Shaping a minibinder against a DUF5615 protein

The target is a DUF5615 domain-containing protein from Acidobacteriota, possibly just one domain of it.

Target sequence: MKFLADEDLRRAIFDGVRRKLPNLDFIRVQDVGFRSFRDEIILQHAATAGRIVLSQDVSTMKVHAERRILTGKPMPGIVLIPDHLPVGRAIDDIVLIATVSREDEWVGRIQFLPL

Starting design: NRRAEELPLRMRFALMRMAREFLQERGAEVGPLEVVAEFTDERAEEIARFARRKSRLGPEDVREQRRLWRELLPFLLRRNPEAYARAERRRRQ

Co-folded model of the target and the binder:
Amino acid sequence: MKFLADEDLRRAIFDGVRRKLPNLDFIRVQDVGFRSFRDEIILQHAATAGRIVLSQDVSTMKVHAERRILTGKPMPGIVLIPDHLPVGRAIDDIVLIATVSREDEWVGRIQFLPL
Amino acid sequence: NRRAEELPLRMRFALMRMAREFLQERGAEVGPLEVVAEFTDERAEEIARFARRKSRLGPEDVREQRRLWRELLPFLLRRNPEAYARAERRRRQ
Repeated sequence: MKFLADEDLRRAIFDGVRRKLPNLDFIRVQDVGFRSFRDEIILQHAATAGRIVLSQDVSTMKVHAERRILTGKPMPGIVLIPDHLPVGRAIDDIVLIATVSREDEWVGRIQFLPL
Repeated sequence: NRRAEELPLRMRFALMRMAREFLQERGAEVGPLEVVAEFTDERAEEIARFARRKSRLGPEDVREQRRLWRELLPFLLRRNPEAYARAERRRRQ
């Protein structure tokens, strides 16, 4: 499983997931030179790299993801994380996704947390 | 009869949450990876009985839950080689 966090993902969630899964392929937009990229560009890069996007920009990112599905473009999947979801719950749900999922099950999937 | 890895994602999430809850009630501090490291065939039976109490399932449902738990572990170990290595080290202690 490969993940890409957009800029809006809280640092505490990213760090908590990496602490529990230190070998997880989990990068942030800001760490790979994609800082301030638009949502559609982030989704295109994620689709090309086969990464599941983690985002707290629920409304805008959801719209772009749905457009990719409707137009038949590749999308590995997206996890939408409400701002009010406690950090500990978000960490546990992301770890659960990484633990029990097959990679092919996330193609075209839009998933809200909590699980 | 479906294998556990062929169940919808939401069902696999629910199985893991139940296993986690069982271990937490036994005093363990557990997340999803600790479930993988601590899970045994004997615990599959215990978790199924715990799930029956929590969900008020009948005996037929208990047998199906036990089967799904026993099949879930090999899938989790294949998907999580680091958790498998951790479980092996614990067994040697």

The starting design is a helical minibinder of 93 residues. Its first helix lies against target residues Leu96, Val100 and Trp106, with salt bridges to Asp92 and Glu105. Its second helix reaches the target's Lys20 and Leu21, while its fourth helix and the following loop meet the target from Thr99 to Arg102.

All structures and binding effects here are model predictions, and experiments might disagree. Each round mutates the working design, the best binder so far, and is compared with it.

Problem: In the binder's first helix, Arg12 forms a salt bridge with target Glu105 and hydrogen-bonds to the backbone of target Val100. What does p.Arg12Trp do?

Solution: Predicted affinity falls sharply, and the variant has no reliable placement. Tryptophan cannot supply the salt bridge, which probably outweighs any extra packing.

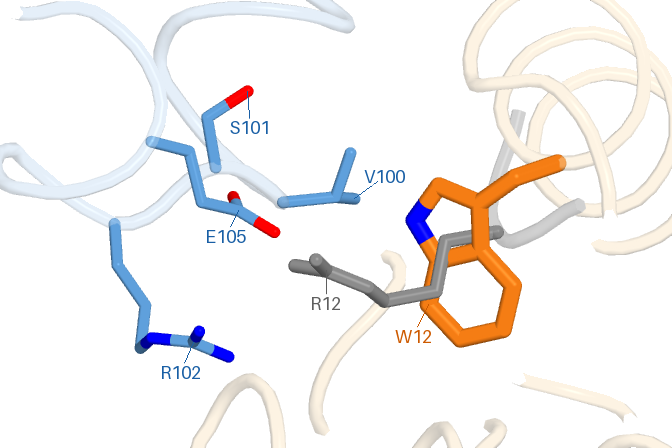
The p.Arg12Trp site with target Val100 and Glu105, showing the old side chain in gray, the new in orange and target residues in blue. In every panel, a dashed line is a polar contact in that particular model; a bond that most other predictions lack is treated as absent in the text.

Problem: Leu9 nestles against the target's Val100, Ser101, Glu105, Trp106 and Arg109. Arg17 grazes target Leu115, and Arg79 hydrogen-bonds to the backbone of target Ser101. How do p.Leu9Tyr, p.Arg17Trp and p.Arg79Ala fare together?

Solution: The variant ranks lower. Tyr9 hydrogen-bonds to target Arg109 and Trp17 meets target Leu96, but Tyr9 leaves target Val100 and Ser101, and Ala79 loses the backbone bond. The new contacts apparently fail to compensate.

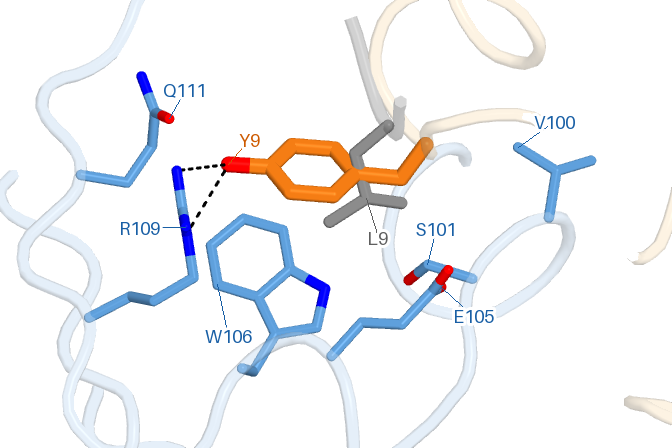
The p.Leu9Tyr site with target Glu105, Trp106 and Arg109.

Problem: Two loop residues make hydrogen bonds, Glu5 through its backbone to target Arg102, and Asn80 to the backbone of target Thr99. What follows from p.Glu5Arg with p.Asn80Ile?

Solution: The pair is a predicted loss, with an uncertain binding position. Isoleucine's side chain cannot hydrogen-bond, and Arg5 may repel target Arg102. Either could be responsible.

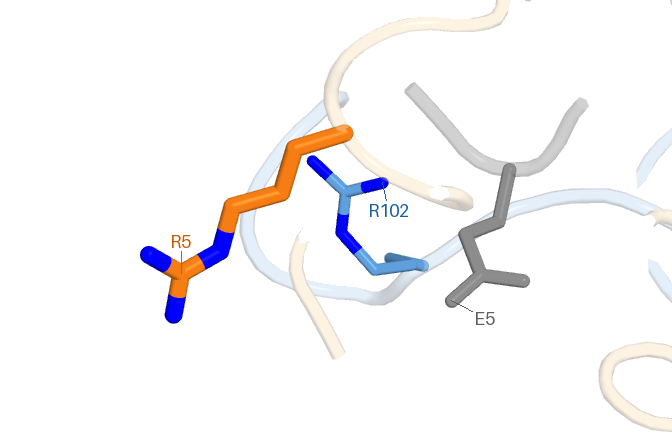
The p.Glu5Arg variant laid onto the earlier pose, beside target Arg102.

Problem: Glu5 bonds to target Arg102, while Leu76, in the fourth helix, rests on target Thr99 and Val100. What about p.Glu5Gln with p.Leu76Asn?

Solution: Predicted affinity is lower, and no dependable pose emerges. Polar asparagine may cover the valine poorly, though its effect is not isolated.

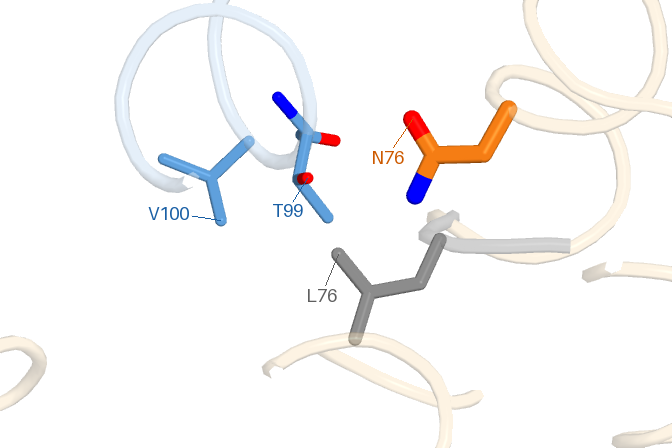
The p.Leu76Asn variant laid onto the earlier pose, with target Thr99 and Val100.

Problem: Leu9 sits by target Trp106, and Met16 covers target Leu96 and Val100. How does the first helix respond to p.Leu9His and p.Met16Phe?

Solution: The design ranks far lower, and its position is unresolved. Rigid rings may fit badly where the more pliable aliphatic side chains sat.

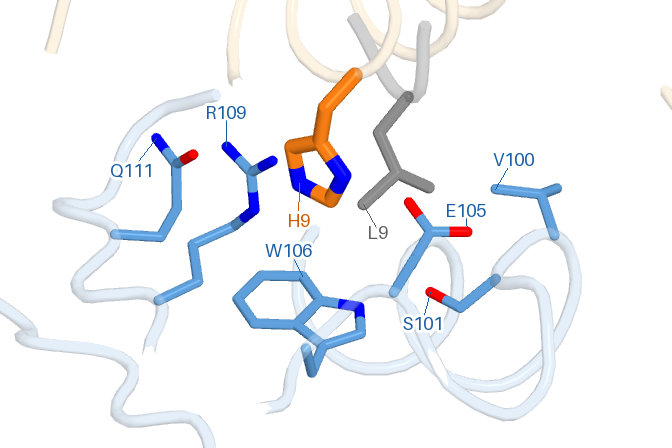
The p.Leu9His site with target Val100, Glu105 and Trp106.

Problem: Phe13 touches the target's Leu96, Ile97, Val100 and Leu115, and Asn80 bonds to target Thr99. What comes of p.Phe13Arg with p.Asn80Leu?

Solution: A large predicted loss follows, without a trustworthy pose. Placing a charge on such a hydrophobic patch is probably costly, and Leu80 also gives up side-chain hydrogen bonding.

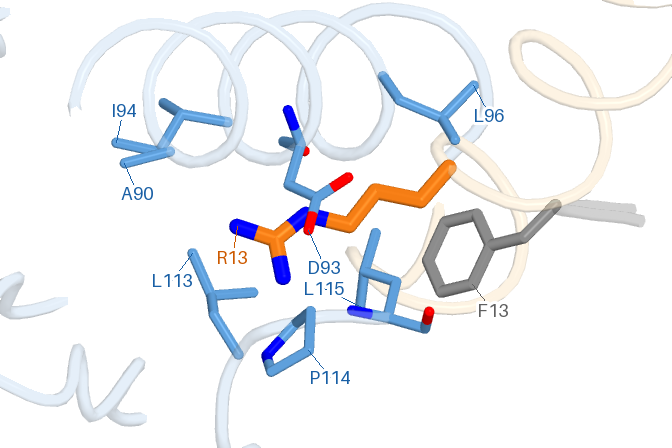
The p.Phe13Arg variant laid onto the earlier pose, with target Asp93, Leu96 and Leu115.

Problem: Leu33, in the second helix, leans on target Lys20 and Leu21, while Asn80 holds the backbone of target Thr99. What happens with p.Leu33His and p.Asn80His?

Solution: Predicted affinity rises, and both mutations enter the working design. His80 keeps the hydrogen bond and packing at target Thr99, which suggests that a polar side chain suits this spot. His33 makes no persistent contact, while binder Glu6 gains a salt bridge to target Arg102. Neither mutation can be credited alone.

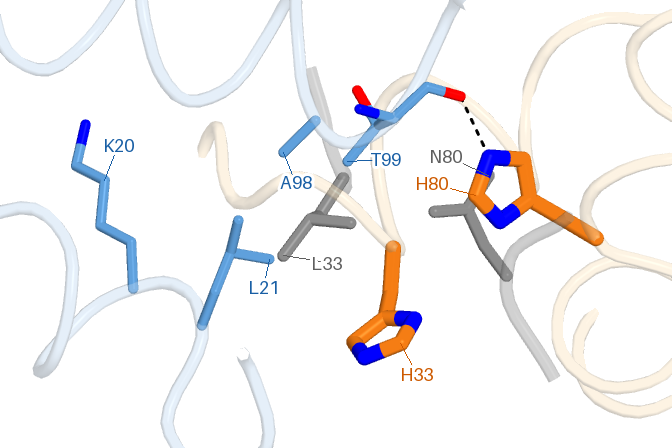
The p.Asn80His and p.Leu33His sites with target Lys20, Leu21 and Thr99.

Problem: Glu6 now pairs with target Arg102, and Phe75 lies against the target from Val100 to Arg102. What is the effect of p.Glu6Asp with p.Phe75Tyr?

Solution: The change is computed to be unfavorable. Asp6 loses the salt bridge, perhaps because it is too short, and Tyr75 only skims the surface that phenylalanine covered.

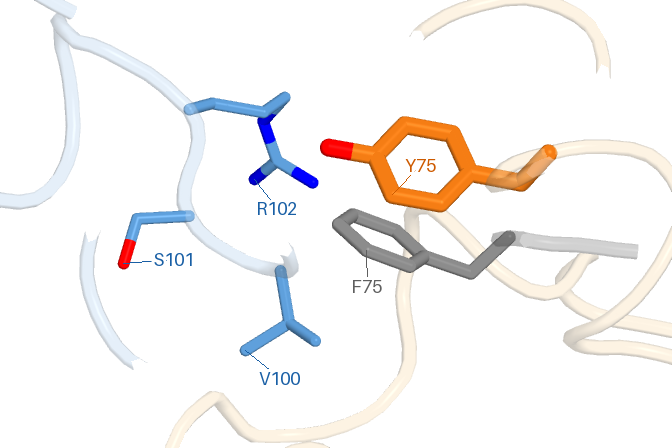
The p.Phe75Tyr site with target Val100, Ser101 and Arg102.

Problem: Arg3, in the opening loop, touches target Arg102 despite their shared charge, and Phe75 touches it too. Where do p.Arg3Ile and p.Phe75Trp lead?

Solution: This variant ranks lower. Ile3 has no lasting contact, and although Trp75 extends to target Thr99, binder Arg79 loses a bond to the backbone of target Ala98. The larger ring may disturb its neighbors.

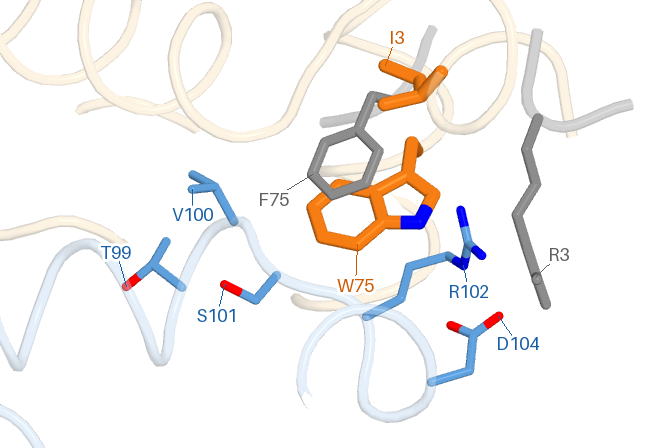
The p.Phe75Trp and p.Arg3Ile sites with target Thr99, Val100 and Arg102.

Problem: Arg17 lies near target Arg89 and hydrogen-bonds to the backbone of target Leu115. Arg20 rests on target Asp92. How do p.Arg17Leu and p.Arg20Trp compare?

Solution: Predicted affinity falls. Leu17 touches target Leu96 and Leu115, and Trp20 stays against target Asp92. Trading a hydrogen bond and a positive charge beside an acid for greasy contacts seems a poor exchange.

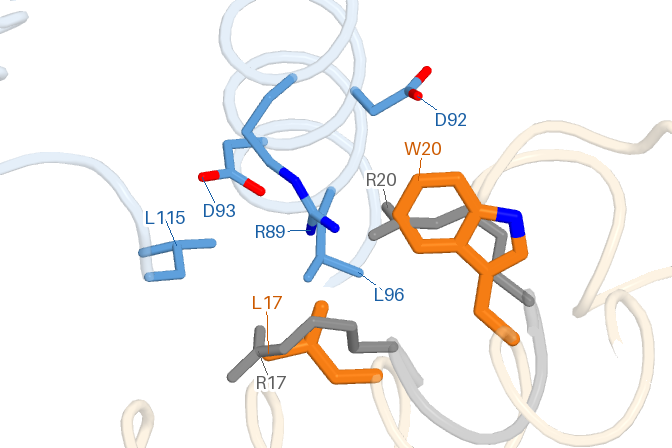
The p.Arg17Leu and p.Arg20Trp sites with target Arg89, Asp92, Leu96 and Leu115.

Problem: In the second helix, Pro32 touches target Leu21 and Val95, while Glu34 has no regular partner. What do p.Pro32Asp and p.Glu34Asp bring?

Solution: They bring a predicted loss. Asp32 shifts to target Lys20, and Asp34 stays out of contact. An acid probably suits proline's hydrophobic surroundings poorly.

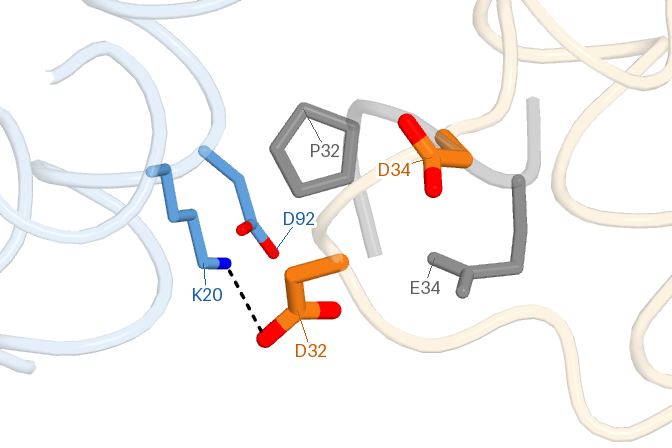
The p.Pro32Asp and p.Glu34Asp sites with target Lys20 and Asp92, the old binder laid onto the new pose.

Problem: Pro32 still sits against target Leu21 and Val95. What does p.Pro32Tyr do by itself?

Solution: Predicted affinity is higher, and Tyr32 joins the working design. Its ring lies on target Asp92 and Leu96. Binder Met16 regains contact with target Leu96, and His33 settles against target Lys20 and Leu21. The broad, uncharged ring likely fills out this side of the interface.

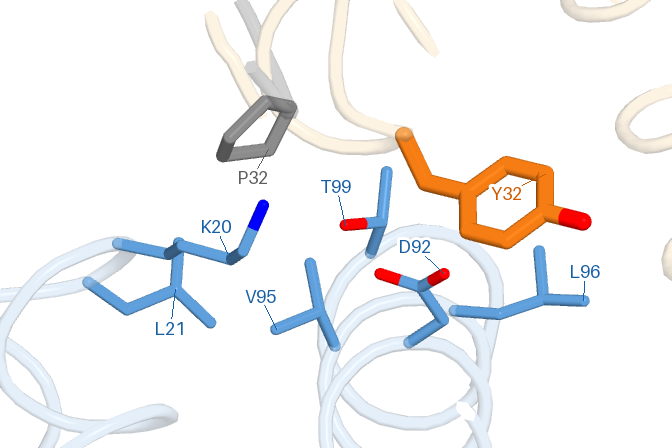
The p.Pro32Tyr site with target Leu21, Asp92, Val95 and Leu96.

Problem: Glu5 again makes its backbone bond to target Arg102, and Phe39 lies in a loop with no consistent target contact. What results from p.Glu5Gly and p.Phe39Leu?

Solution: The pair is computed to be favorable and is carried forward. Neither new residue holds on to the target, so the contacts do not explain the gain.

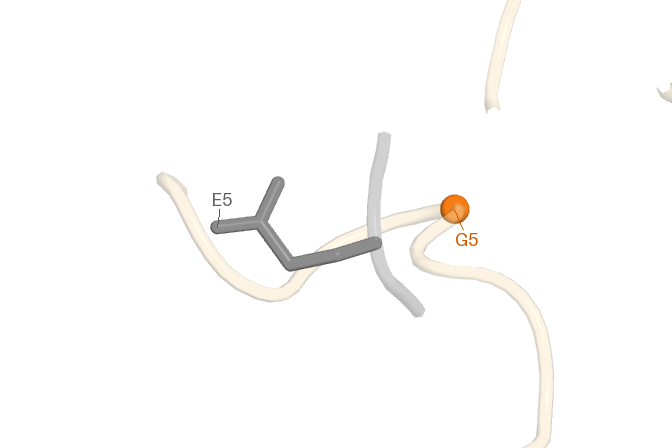
The p.Glu5Gly site with the old binder laid onto the new pose and no target residue close enough to draw.

Problem: Glu6 forms a salt bridge with target Arg102, whereas Leu23 in the first helix and Arg56 in a loop have no stable target contacts. How do p.Glu6Leu, p.Leu23Phe and p.Arg56Gly perform?

Solution: The variant ranks higher, and all three stay in the working design. Leu6 lies against target Arg102, binder Val36 gains contact with target Thr99, and Phe23 and Gly56 remain uninvolved. Packing may substitute for the salt bridge, but the credit cannot be divided.

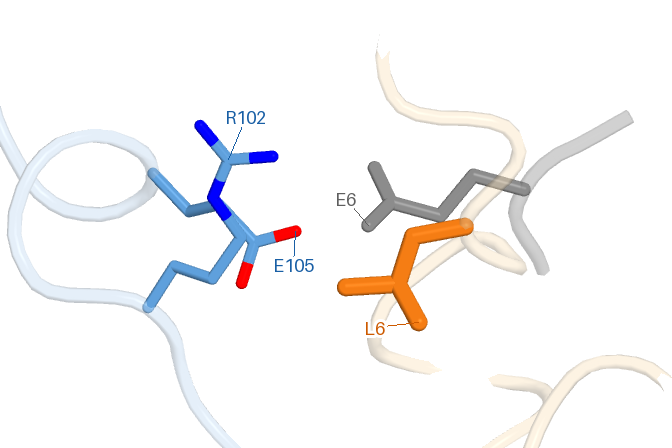
The p.Glu6Leu site with target Arg102 and Glu105.

Problem: Tyr32 covers target Asp92 and Leu96. What is the consequence of p.Tyr32Asp?

Solution: Predicted affinity falls steeply. Asp32 moves to target Val95 and Thr99, binder Arg20 loses its salt bridge to target Asp92, and His33 lets go of target Lys20. Losing the ring and adding a negative charge near the target's aspartate probably both hurt.

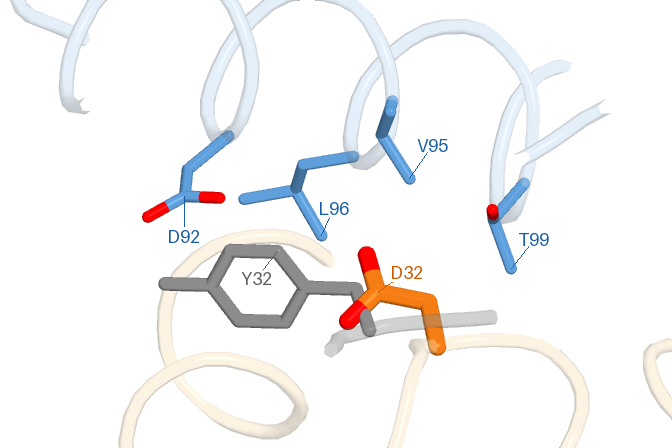
The p.Tyr32Asp site with target Asp92, Val95, Leu96 and Thr99.

Problem: Phe13 spans the target's Leu96, Ile97, Val100 and Leu115. How does p.Phe13Leu fare there?

Solution: It ranks lower. Leu13 keeps target Leu96 and Val100 but no longer reaches Ile97 or Leu115. The patch appears to reward size as well as hydrophobicity.

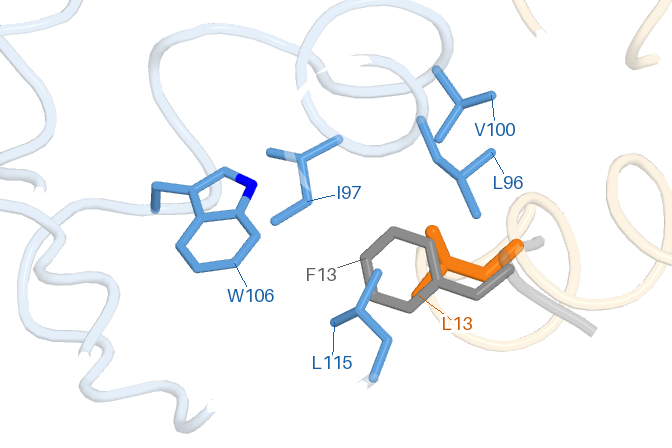
The p.Phe13Leu site with target Leu96, Ile97, Val100 and Leu115.

Problem: Tyr32 rests on target Asp92 and Leu96, and Phe75 on target Val100 and Arg102. What happens under p.Tyr32Glu and p.Phe75Pro?

Solution: The pair is computed to be strongly unfavorable, and its placement is doubtful. Another acid at position 32 fits the earlier pattern, but proline may also distort the fourth helix.

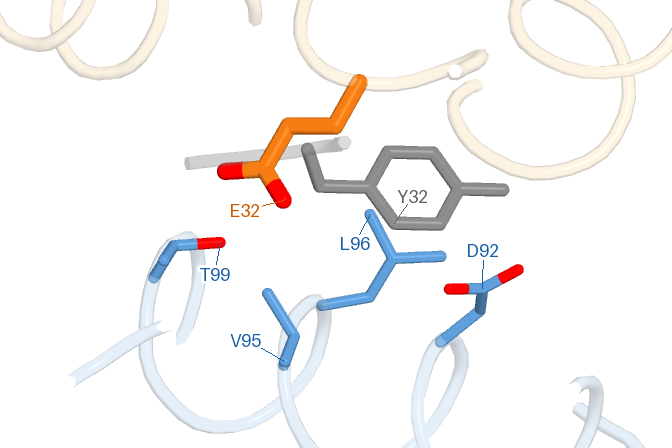
The p.Tyr32Glu site with target Asp92, Val95 and Leu96.

Problem: Leu9 contacts the target's Ser101, Glu105, Trp106 and Arg109, and Arg20 pairs with target Asp92. What do p.Leu9Val and p.Arg20Phe yield?

Solution: Predicted affinity is much lower. Val9 reaches only target Ser101, and Phe20 swaps the salt bridge for contact with target Leu96. Binder Met16 and Tyr32 both lose that leucine, suggesting that the new ring crowds them out.

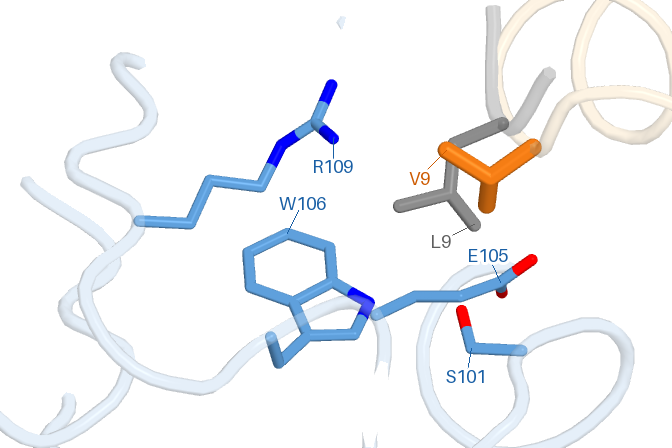
The p.Leu9Val site with target Ser101, Glu105, Trp106 and Arg109.

The best design overall carries p.Glu5Gly, p.Glu6Leu, p.Leu23Phe, p.Pro32Tyr, p.Leu33His, p.Phe39Leu, p.Arg56Gly and p.Asn80His. It ranks far higher than the starting design, and its interface is predicted with confidence.

Final design: NRRAGLLPLRMRFALMRMAREFFQERGAEVGYHEVVAELTDERAEEIARFARRKSGLGPEDVREQRRLWRELLPFLLRRHPEAYARAERRRRQ

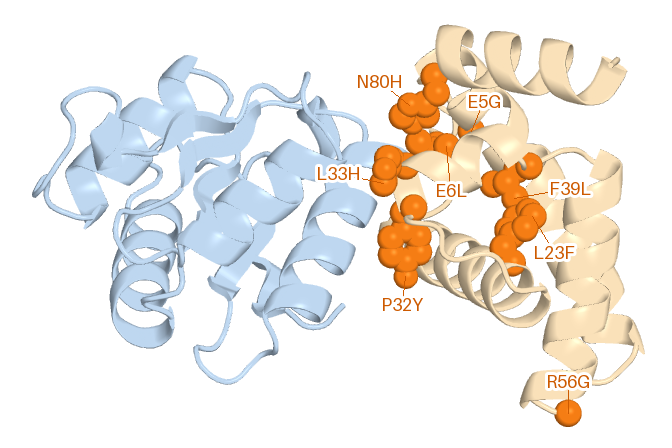
The final complex, with the target pale blue, the binder pale orange and side chains that differ from the start as orange spheres.

For this target, the predictions favor a hydrophobic core with polar anchors around it. The binder's Phe13 and Met16 cover target Leu96 and Val100, Leu9 fits beside target Trp106, and Phe75 and Leu76 also close over target Val100. Arg12 and Arg20 answer the target's Glu105 and Asp92. Position 32 favors a broad, uncharged ring over target Asp92 and Leu96. Arg79 and His80 provide hydrogen bonds to the target backbone at Ala98, Thr99 and Ser101.

The clearest predicted penalties, each from a single mutation, come from replacing Arg12 with tryptophan, shrinking Phe13 or putting aspartate at position 32. Combined mutations suggest, less firmly, keeping Leu9 and Phe75 as they are and avoiding aromatic rings at position 20 or purely hydrophobic side chains at position 80.